The target is a polyketide cyclase.

Target sequence: MNFRIEKRIGIQAPAERIWDTLSDLAFWSRWNPVETDASGVIGFGGEIRLTETLPGHPARPVIARVGDWQPLAQLVWSEKRGMMFNVVRYFEIDELEPGSCIAANGYIFSGLRGELFHDKHKFALRQACEQVAESLKAAAERPV

Starting nanobody, numbered sequentially rather than by an antibody scheme: EVQLVESGGGLVQAGGSLRLSCVASGITIRDVILAWYRQPPGNERDWVATITEFASLYADSVKGRFTVSRDNAKNTLYLQMNSLEPEDTATYYCWDNYRSIWGQGTLVTVSS

Predicted starting complex, target first:
């Protein structure tokens, strides 16, 4: 069984606009209801710090390491939440034509504790991805 | 001290409408991410709706029937609930995402 939760959404904006929204961590608290107070460095081996609030869950501090990233296309970070509990958080942008993109956001869980977390909380995780997808769309499509 | 106070709950027949209010004090709600949750009797709290500076977001079960909005001048969050169903019976809570605080709740009972 794949321990992945993902939401994809169409965004009527250029890939650059979506990427600017994602890469401006100080702006996240204004649009992202799940990840707030974000700071750090988006780049190889960079550290990101933020507060994660999954729907119906208490706020939780996150310290994560940027993994794969490609400007205009992909932002990925990983968090070790302890023994056998690894989380990959990702955002992807696929430009279908100028000004029209598909954006995705999701989680991948690994390790026994990670897989159990996924199974126990998949409703909240799906809601989180949906909220983030719709919020990213609205932020990226805003005038200016 | 930051407080959120819900009101507007009550008994309503299926198909009816109610508007819930959440009056905030100690904060200005203009740029704050706020949400509505509900807790059906004997169940966990479920997400209902969230409002950000740029968007209003809804759980699938309430899309098209419920509308979240805010009045910045009155520092008040609203939930307009239309086409109510018995399954909407719950205590409704206002949530301040930034400060992780809850209101005390307002009961909505929808009779068939």
């Amino acid at each position: 069984m794949n321990f992945r939760i993902e939401k994809r959404i169409g965004i009527q904006a250029p890939a650059e606009r979506i990427w600017d929204t994602l890469s401006d961590l100080a702006f996240w608290s204004r649009w992202n209801p799940v990840e707030t107070d974000a700071s750090g460095v988006i780049g190889f081996g960079g550290e990101i710090r933020l507060t994660e609030t999954l729907p119906g869950h208490p706020a939780r501090p996150v310290i994560a390491r940027v993994g794969d990233w490609q400007p205009l296309a992909q932002l990925v970070w990983s968090e070790k939440r302890g023994m056998m509990f690894n989380v990959v958080r990702y955002f992807e942008i696929d430009e279908l034509e100028p000004g029209s993109c598909i954006a995705a956001n999701g989680y991948i869980f690994s390790g026994l504790r990670g897989e159990l977390f996924h199974d126990k909380h998949k409703f909240a995780l799906r809601q989180a991805c949906e909220q983030v997808a719709e919020s990213l769309k609205a932020a990226a499509e805003r005038p200016v | 001290e930051v407080q959120l106070v819900e009101s507007g709950g009550g008994l309503v027949q299926a198909g009816g409408s109610l508007r819930l209010s959440c009056v905030a004090s100690g904060i200005t709600i203009r740029d704050v991410i706020l949400a509505w949750y509900r807790q059906p009797p004997g169940n966990e709290r479920d997400w209902v709706a969230t409002i950000t500076e740029f968007a209003s977001l809804y759980a699938d079960s309430v899309k098209g029937r419920f509308t979240v909005s805010r009045d910045n001048a009155k520092n008040t969050l609203y939930l307009q609930m239309n086409s109510l169903e018995p399954e909407d019976t719950a205590t409704y809570y206002c949530w301040d995402n930034y400060r992780s605080i809850w209101g005390q709740g307002t009961l909505v009972t929808v009779s068939s």

All structures and mutation effects here are computed, and none is measured by experiment.

## Mutant 1

Q: The binder's Ile33, in CDR1, rests on the target's loop residues Asn32 and Pro33. What does Ile33Val do?

A: Predicted binding is weaker, so the starting design remains the parent, the design that mutants are built on and compared with. Valine, one carbon smaller, keeps Pro33 but loses Asn32, probably for lack of reach.

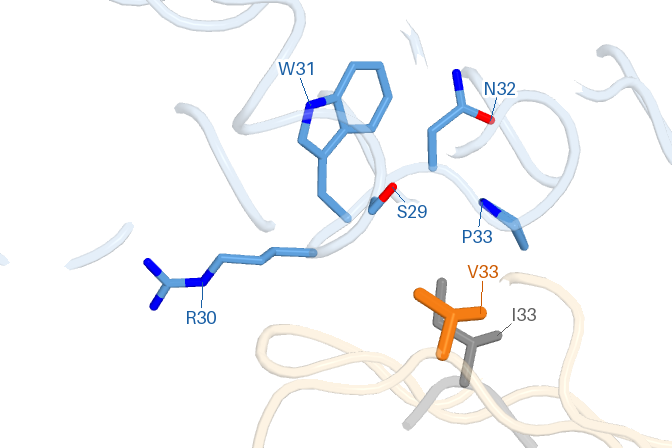
Ile33Val, with the old side chain gray, the new one orange and target residues Ser29 to Pro33 blue. The close-ups each come from a single predicted structure, whose polar contacts are dashed; the text follows the consensus of the predictions, so the two can differ.

## Mutant 2

Q: Asn97 in CDR3 hydrogen-bonds to the backbone of target Pro33. How does Asn97Thr fare?

A: It ranks lower and is dropped. Threonine touches target Thr53 but misses the backbone bond, perhaps because its polar group sits on a shorter side chain.

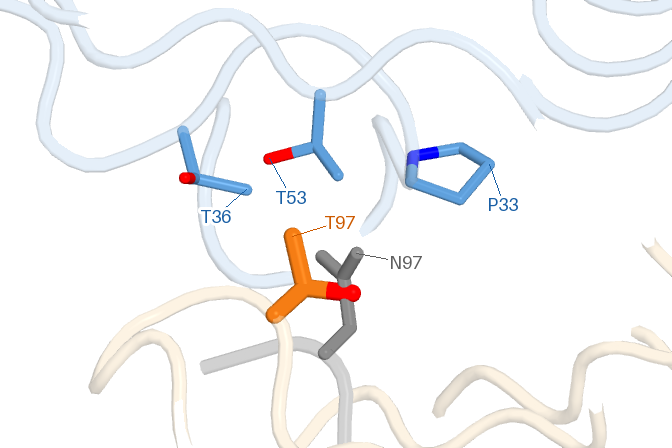
Asn97Thr with target Pro33, Thr36 and Thr53.

## Mutant 3

Q: In CDR2, Thr50 grazes target Pro33 and Gln131, and Leu57 lies against Gln131. What follows from Thr50Lys with Leu57Pro?

A: This mutant is far less likely to bind, by the model, and the parent stays. It cannot be placed reliably on the target. Lysine may bring a charge into a tight space, or proline may distort the backbone, but their effects cannot be separated.

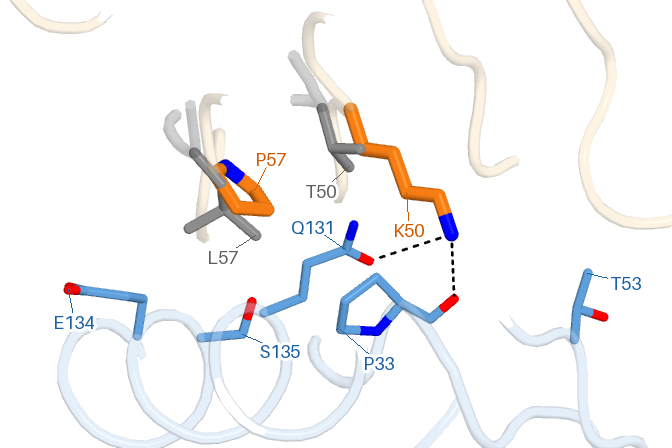
Thr50Lys and Leu57Pro with target Pro33, Gln131 and Glu134.

## Mutant 4

Q: Thr52 in CDR2 only brushes target Arg30, Trp31 and Ser135, while Ser100 in CDR3 hardly reaches target Ala59. What do Thr52Asn and Ser100Lys do together?

A: The pair is expected to help, and this mutant becomes the parent. Asn52 hydrogen-bonds to the Trp31 backbone and to Ser135. Lys100 lies against Ala59 and hydrogen-bonds to target Thr36. Both longer polar side chains seem to close gaps, though neither can be credited alone.

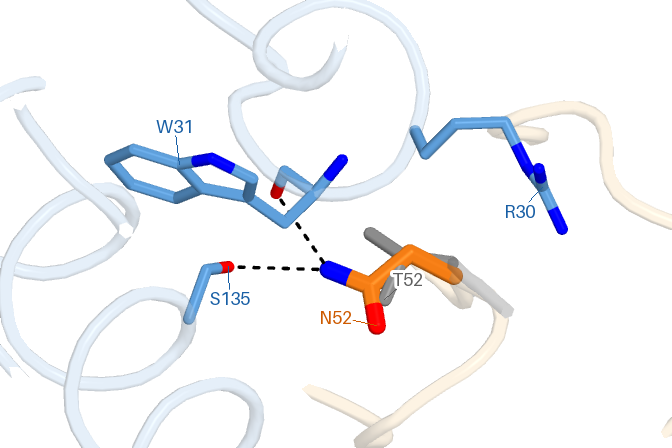
Thr52Asn with target Arg30, Trp31 and Ser135.

## Mutant 5

Q: The binder's Thr50 now touches target Pro33 and hydrogen-bonds to Gln131, and its Leu57 lies along the target's helix at Gln131 and Glu134. What about Thr50Trp with Leu57Ala?

A: Predicted binding is far weaker, and both mutations are discarded. No dependable bound structure emerges. Tryptophan may be too bulky, alanine may give up the helix contacts, or both.

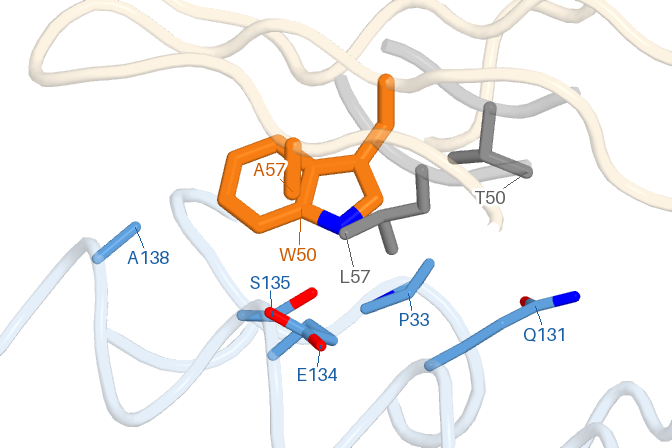
Thr50Trp and Leu57Ala with target Pro33, Gln131 and Glu134.

## Mutant 6

Q: Tyr98 in CDR3 touches target Asp37 in the starting design but has no consistent partner in the parent. How does Tyr98Asn compare?

A: It ranks higher and is carried forward. Asn98 hydrogen-bonds to the backbone of target Ser29, so the likely gain is an underused ring exchanged for a small amide with a partner.

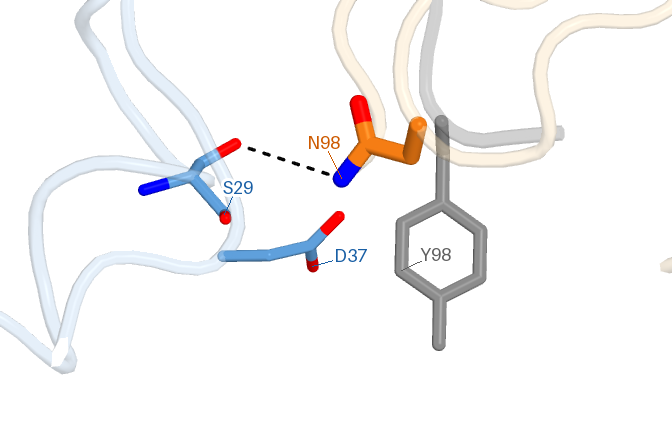
Tyr98Asn with target Ser29 and Asp37.

## Mutant 7

Q: The binder's Asn97 both rests on target Pro33 and bonds to its backbone. What is the effect of Asn97Ile?

A: It is expected to hurt and is not kept. Isoleucine still touches Pro33, but its side chain cannot hydrogen-bond, a loss shared with threonine and the probable cause. The binder's Lys100 also trades its bond to target Thr36 for a salt bridge with target Asp37.

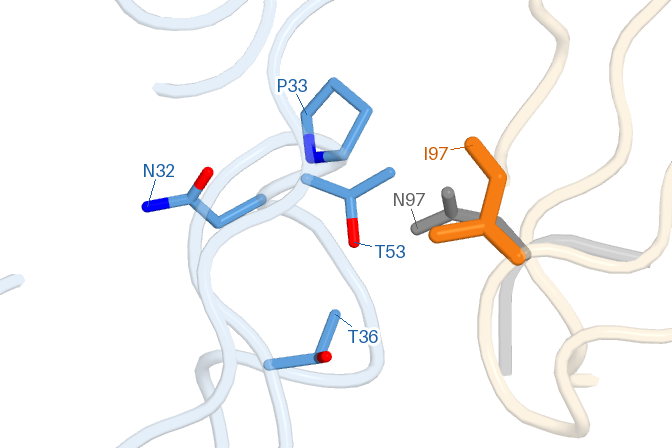
Asn97Ile with target Asn32, Pro33, Thr36 and Thr53.

## Mutant 8

Q: Phe54 in CDR2 sits among the target's helical residues Phe27, Arg30, Trp31, Ala138, Ala139 and Arg142. What happens with Phe54Leu?

A: The mutant ranks far lower, leaving the parent unchanged. Leucine retains only Phe27, Ala139 and Arg142, and the binder's Asn52 loses its bond to target Ser135. Although hydrophobic, leucine apparently cannot fill this pocket as a broad, flat ring does.

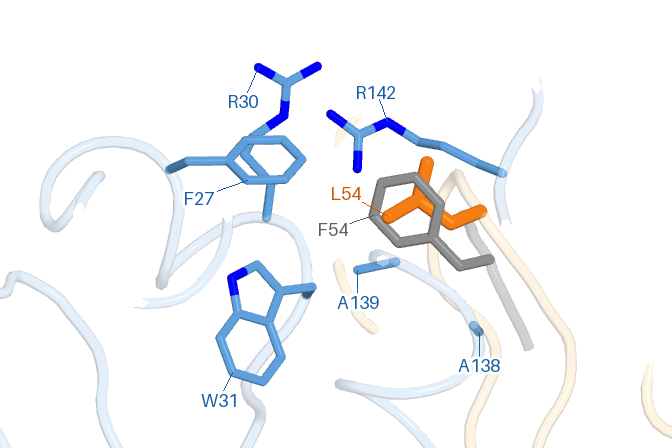
Phe54Leu with target Phe27, Trp31, Ala139 and Arg142.

## Mutant 9

Q: With the binder's Phe54 in that same pocket, what does Phe54Tyr do?

A: By the model it is less likely to bind, so phenylalanine stays. Tyrosine keeps every contact except target Arg30, which gains a salt bridge with binder Asp31. The contacts explain little here, but the added hydroxyl may be costly to bury among mostly nonpolar residues.

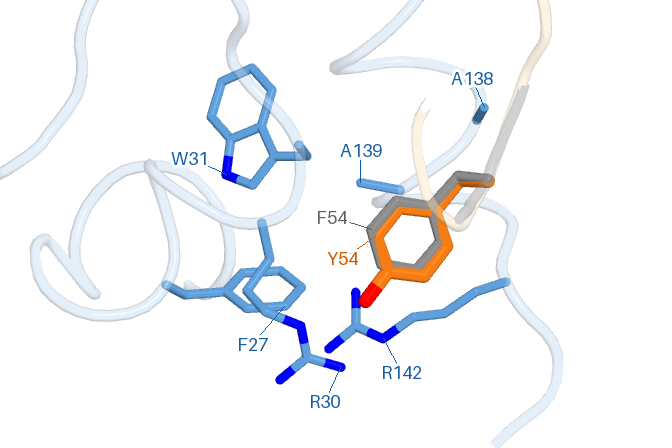
Phe54Tyr with target Phe27, Arg30, Trp31 and Arg142.

## Mutant 10

Q: The binder's Phe54 occupies the pocket, and its Asn98 bonds to the backbone of target Ser29. How does Phe54Leu fare with Asn98Val?

A: Predicted binding is far weaker, and neither is kept. Leucine touches only target Trp31, Ala139 and Arg142, and valine finds no lasting partner. Phe54Leu alone already ranks far lower, so valine's share is unclear.

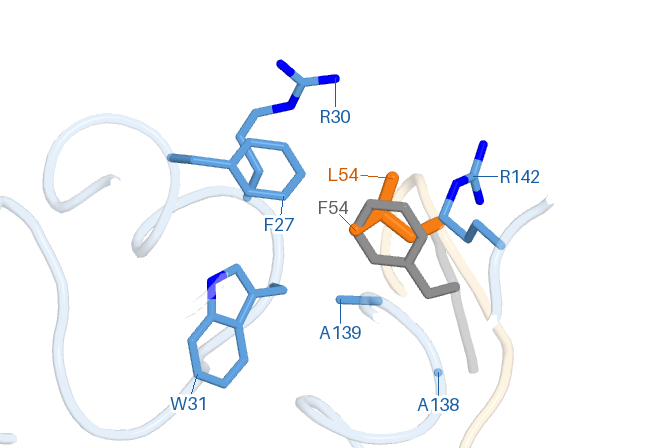
Phe54Leu with target Trp31, Ala139 and Arg142.

## Mutant 11

Q: The binder's Ile33 now spans target Arg30, Trp31, Asn32 and Pro33. What comes of Ile33Leu?

A: It is expected to hurt greatly and is dropped. Leucine touches only Pro33, and binder Asn52 loses both hydrogen bonds to the target. The two side chains are isomers, so shape is the likely reason: isoleucine branches nearer the backbone, which may suit this stretch.

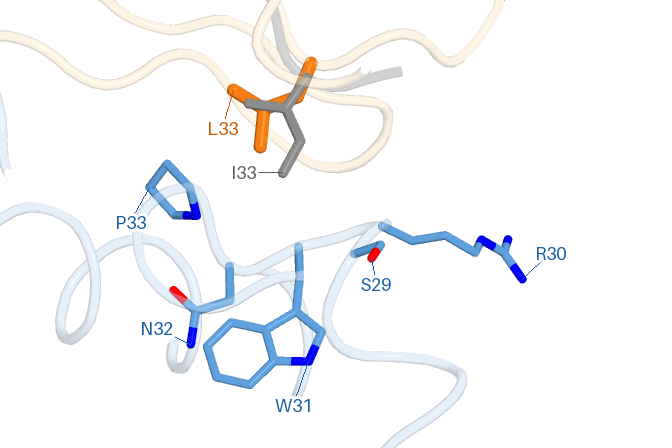
Ile33Leu with target residues Ser29 to Pro33.

## Mutant 12

Q: Ala55 in CDR2 makes glancing contact with target Ala138. What does Ala55Val change?

A: The mutant is more likely to bind, by the model, and becomes the parent. Valine settles against Ala138, and the binder's framework Tyr37 regains a hydrogen bond to the backbone of target Gly56. The two extra carbons probably fill nonpolar space at the pocket's rim.

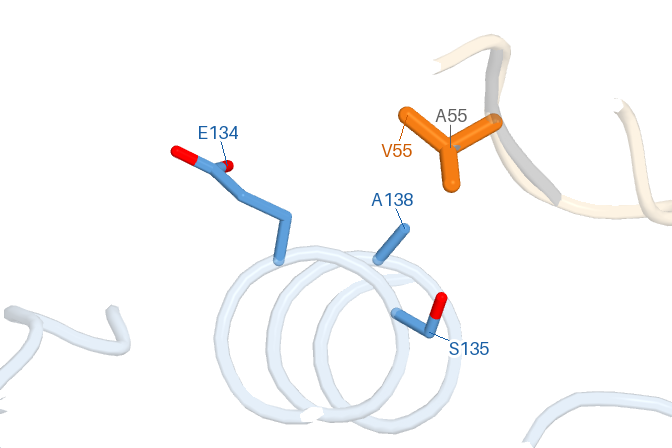
Ala55Val with target Glu134, Ser135 and Ala138.

## Mutant 13

Q: The binder's Asn52 bridges the target's Trp31 backbone and Ser135 with hydrogen bonds. How does Asn52Arg compare?

A: It ranks far lower, and asparagine stays. The model finds no convincing placement, so the new contacts are unknown. A long, charged arginine plausibly overcrowds a site that fits a small amide.

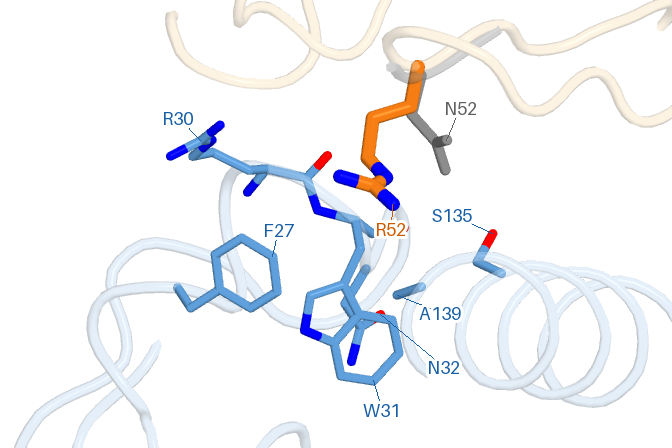
Asn52Arg laid onto the parent's pose, with target Arg30, Trp31 and Ser135.

## Mutant 14

Q: Asp31 in CDR1 skims target Ser29 and Arg30, while Asn97 in CDR3 touches target Pro33 and bonds to its backbone. What do Asp31Tyr and Asn97Ile do together?

A: Predicted binding is weaker, so the parent stands. Tyr31 leans on Arg30, while Ile97 touches Pro33 without the bond, and binder Lys100 again loses its bond to target Thr36. This resembles Asn97Ile alone, leaving tyrosine's own effect unresolved.

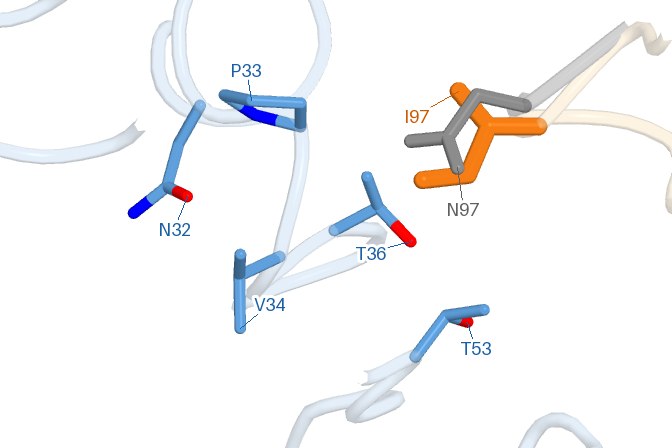
Asn97Ile with target Pro33, Val34 and Thr36.

## Mutant 15

Q: In the current parent, the binder's Ile33 covers target Ser29 through Pro33. What does Ile33Val do here?

A: It ranks lower, as it does in the starting design, and is set aside. Valine keeps only target Trp31 and Pro33, again suggesting that it is too small to cover this surface.

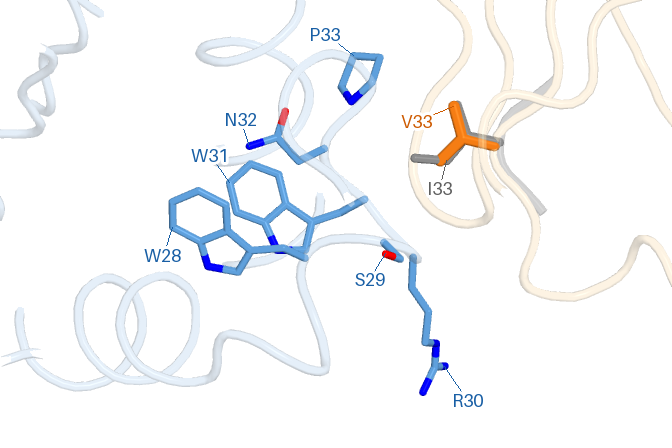
Ile33Val with target residues Trp28 to Pro33.

## Mutant 16

Q: Now next to Val55, the binder's Phe54 contacts target Phe27, Trp31, Ala138, Ala139 and Arg142. How does Phe54Leu fare in this setting?

A: It is expected to hurt, though less severely than before, and is not kept. Leucine holds Ala138, Ala139 and Arg142 but loses both aromatic partners, which suggests that ring-to-ring contact matters.

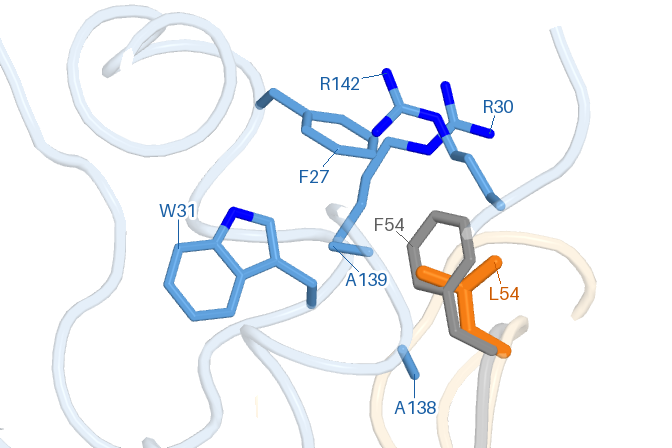
Phe54Leu with target Phe27, Trp31, Ala138 and Arg142.

## What the target wants

The best design is mutant 12, which carries Thr52Asn, Ala55Val, Tyr98Asn and Ser100Lys. It ranks far higher than the start, and its interface is predicted with confidence.

Final sequence: EVQLVESGGGLVQAGGSLRLSCVASGITIRDVILAWYRQPPGNERDWVATINEFVSLYADSVKGRFTVSRDNAKNTLYLQMNSLEPEDTATYYCWDNNRKIWGQGTLVTVSS

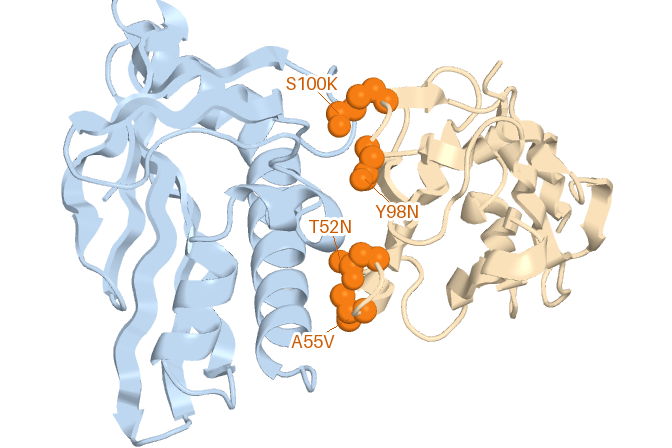
The final complex, with the target pale blue, the binder pale orange and the mutated side chains as orange spheres.

The predictions favor closely fitted hydrophobic side chains on the binder: Phe54 in the pocket lined by target Phe27, Trp31, Ala138, Ala139 and Arg142, Val55 against target Ala138, and Ile33 along target Ser29 to Pro33.

Around these, they favor small amides that reach the target's backbone, with binder Asn52, Asn97 and Asn98 bonding to Trp31, Pro33 and Ser29 respectively. Binder Lys100 reaches target Thr36, though its benefit is seen only together with Asn52. The binder's Glu53 pairs with target Arg30, its Tyr37 meets target Pro55 and Gly56, and its Trp47 and Leu57 lie on the helix around target Gln131, but none of these is tested alone.

The predictions disfavor valine or leucine at binder position 33, leucine or tyrosine at 54, arginine at 52, and side chains at 97 that give up the backbone bond. They also weigh heavily against a larger residue at 50 combined with the loss of Leu57.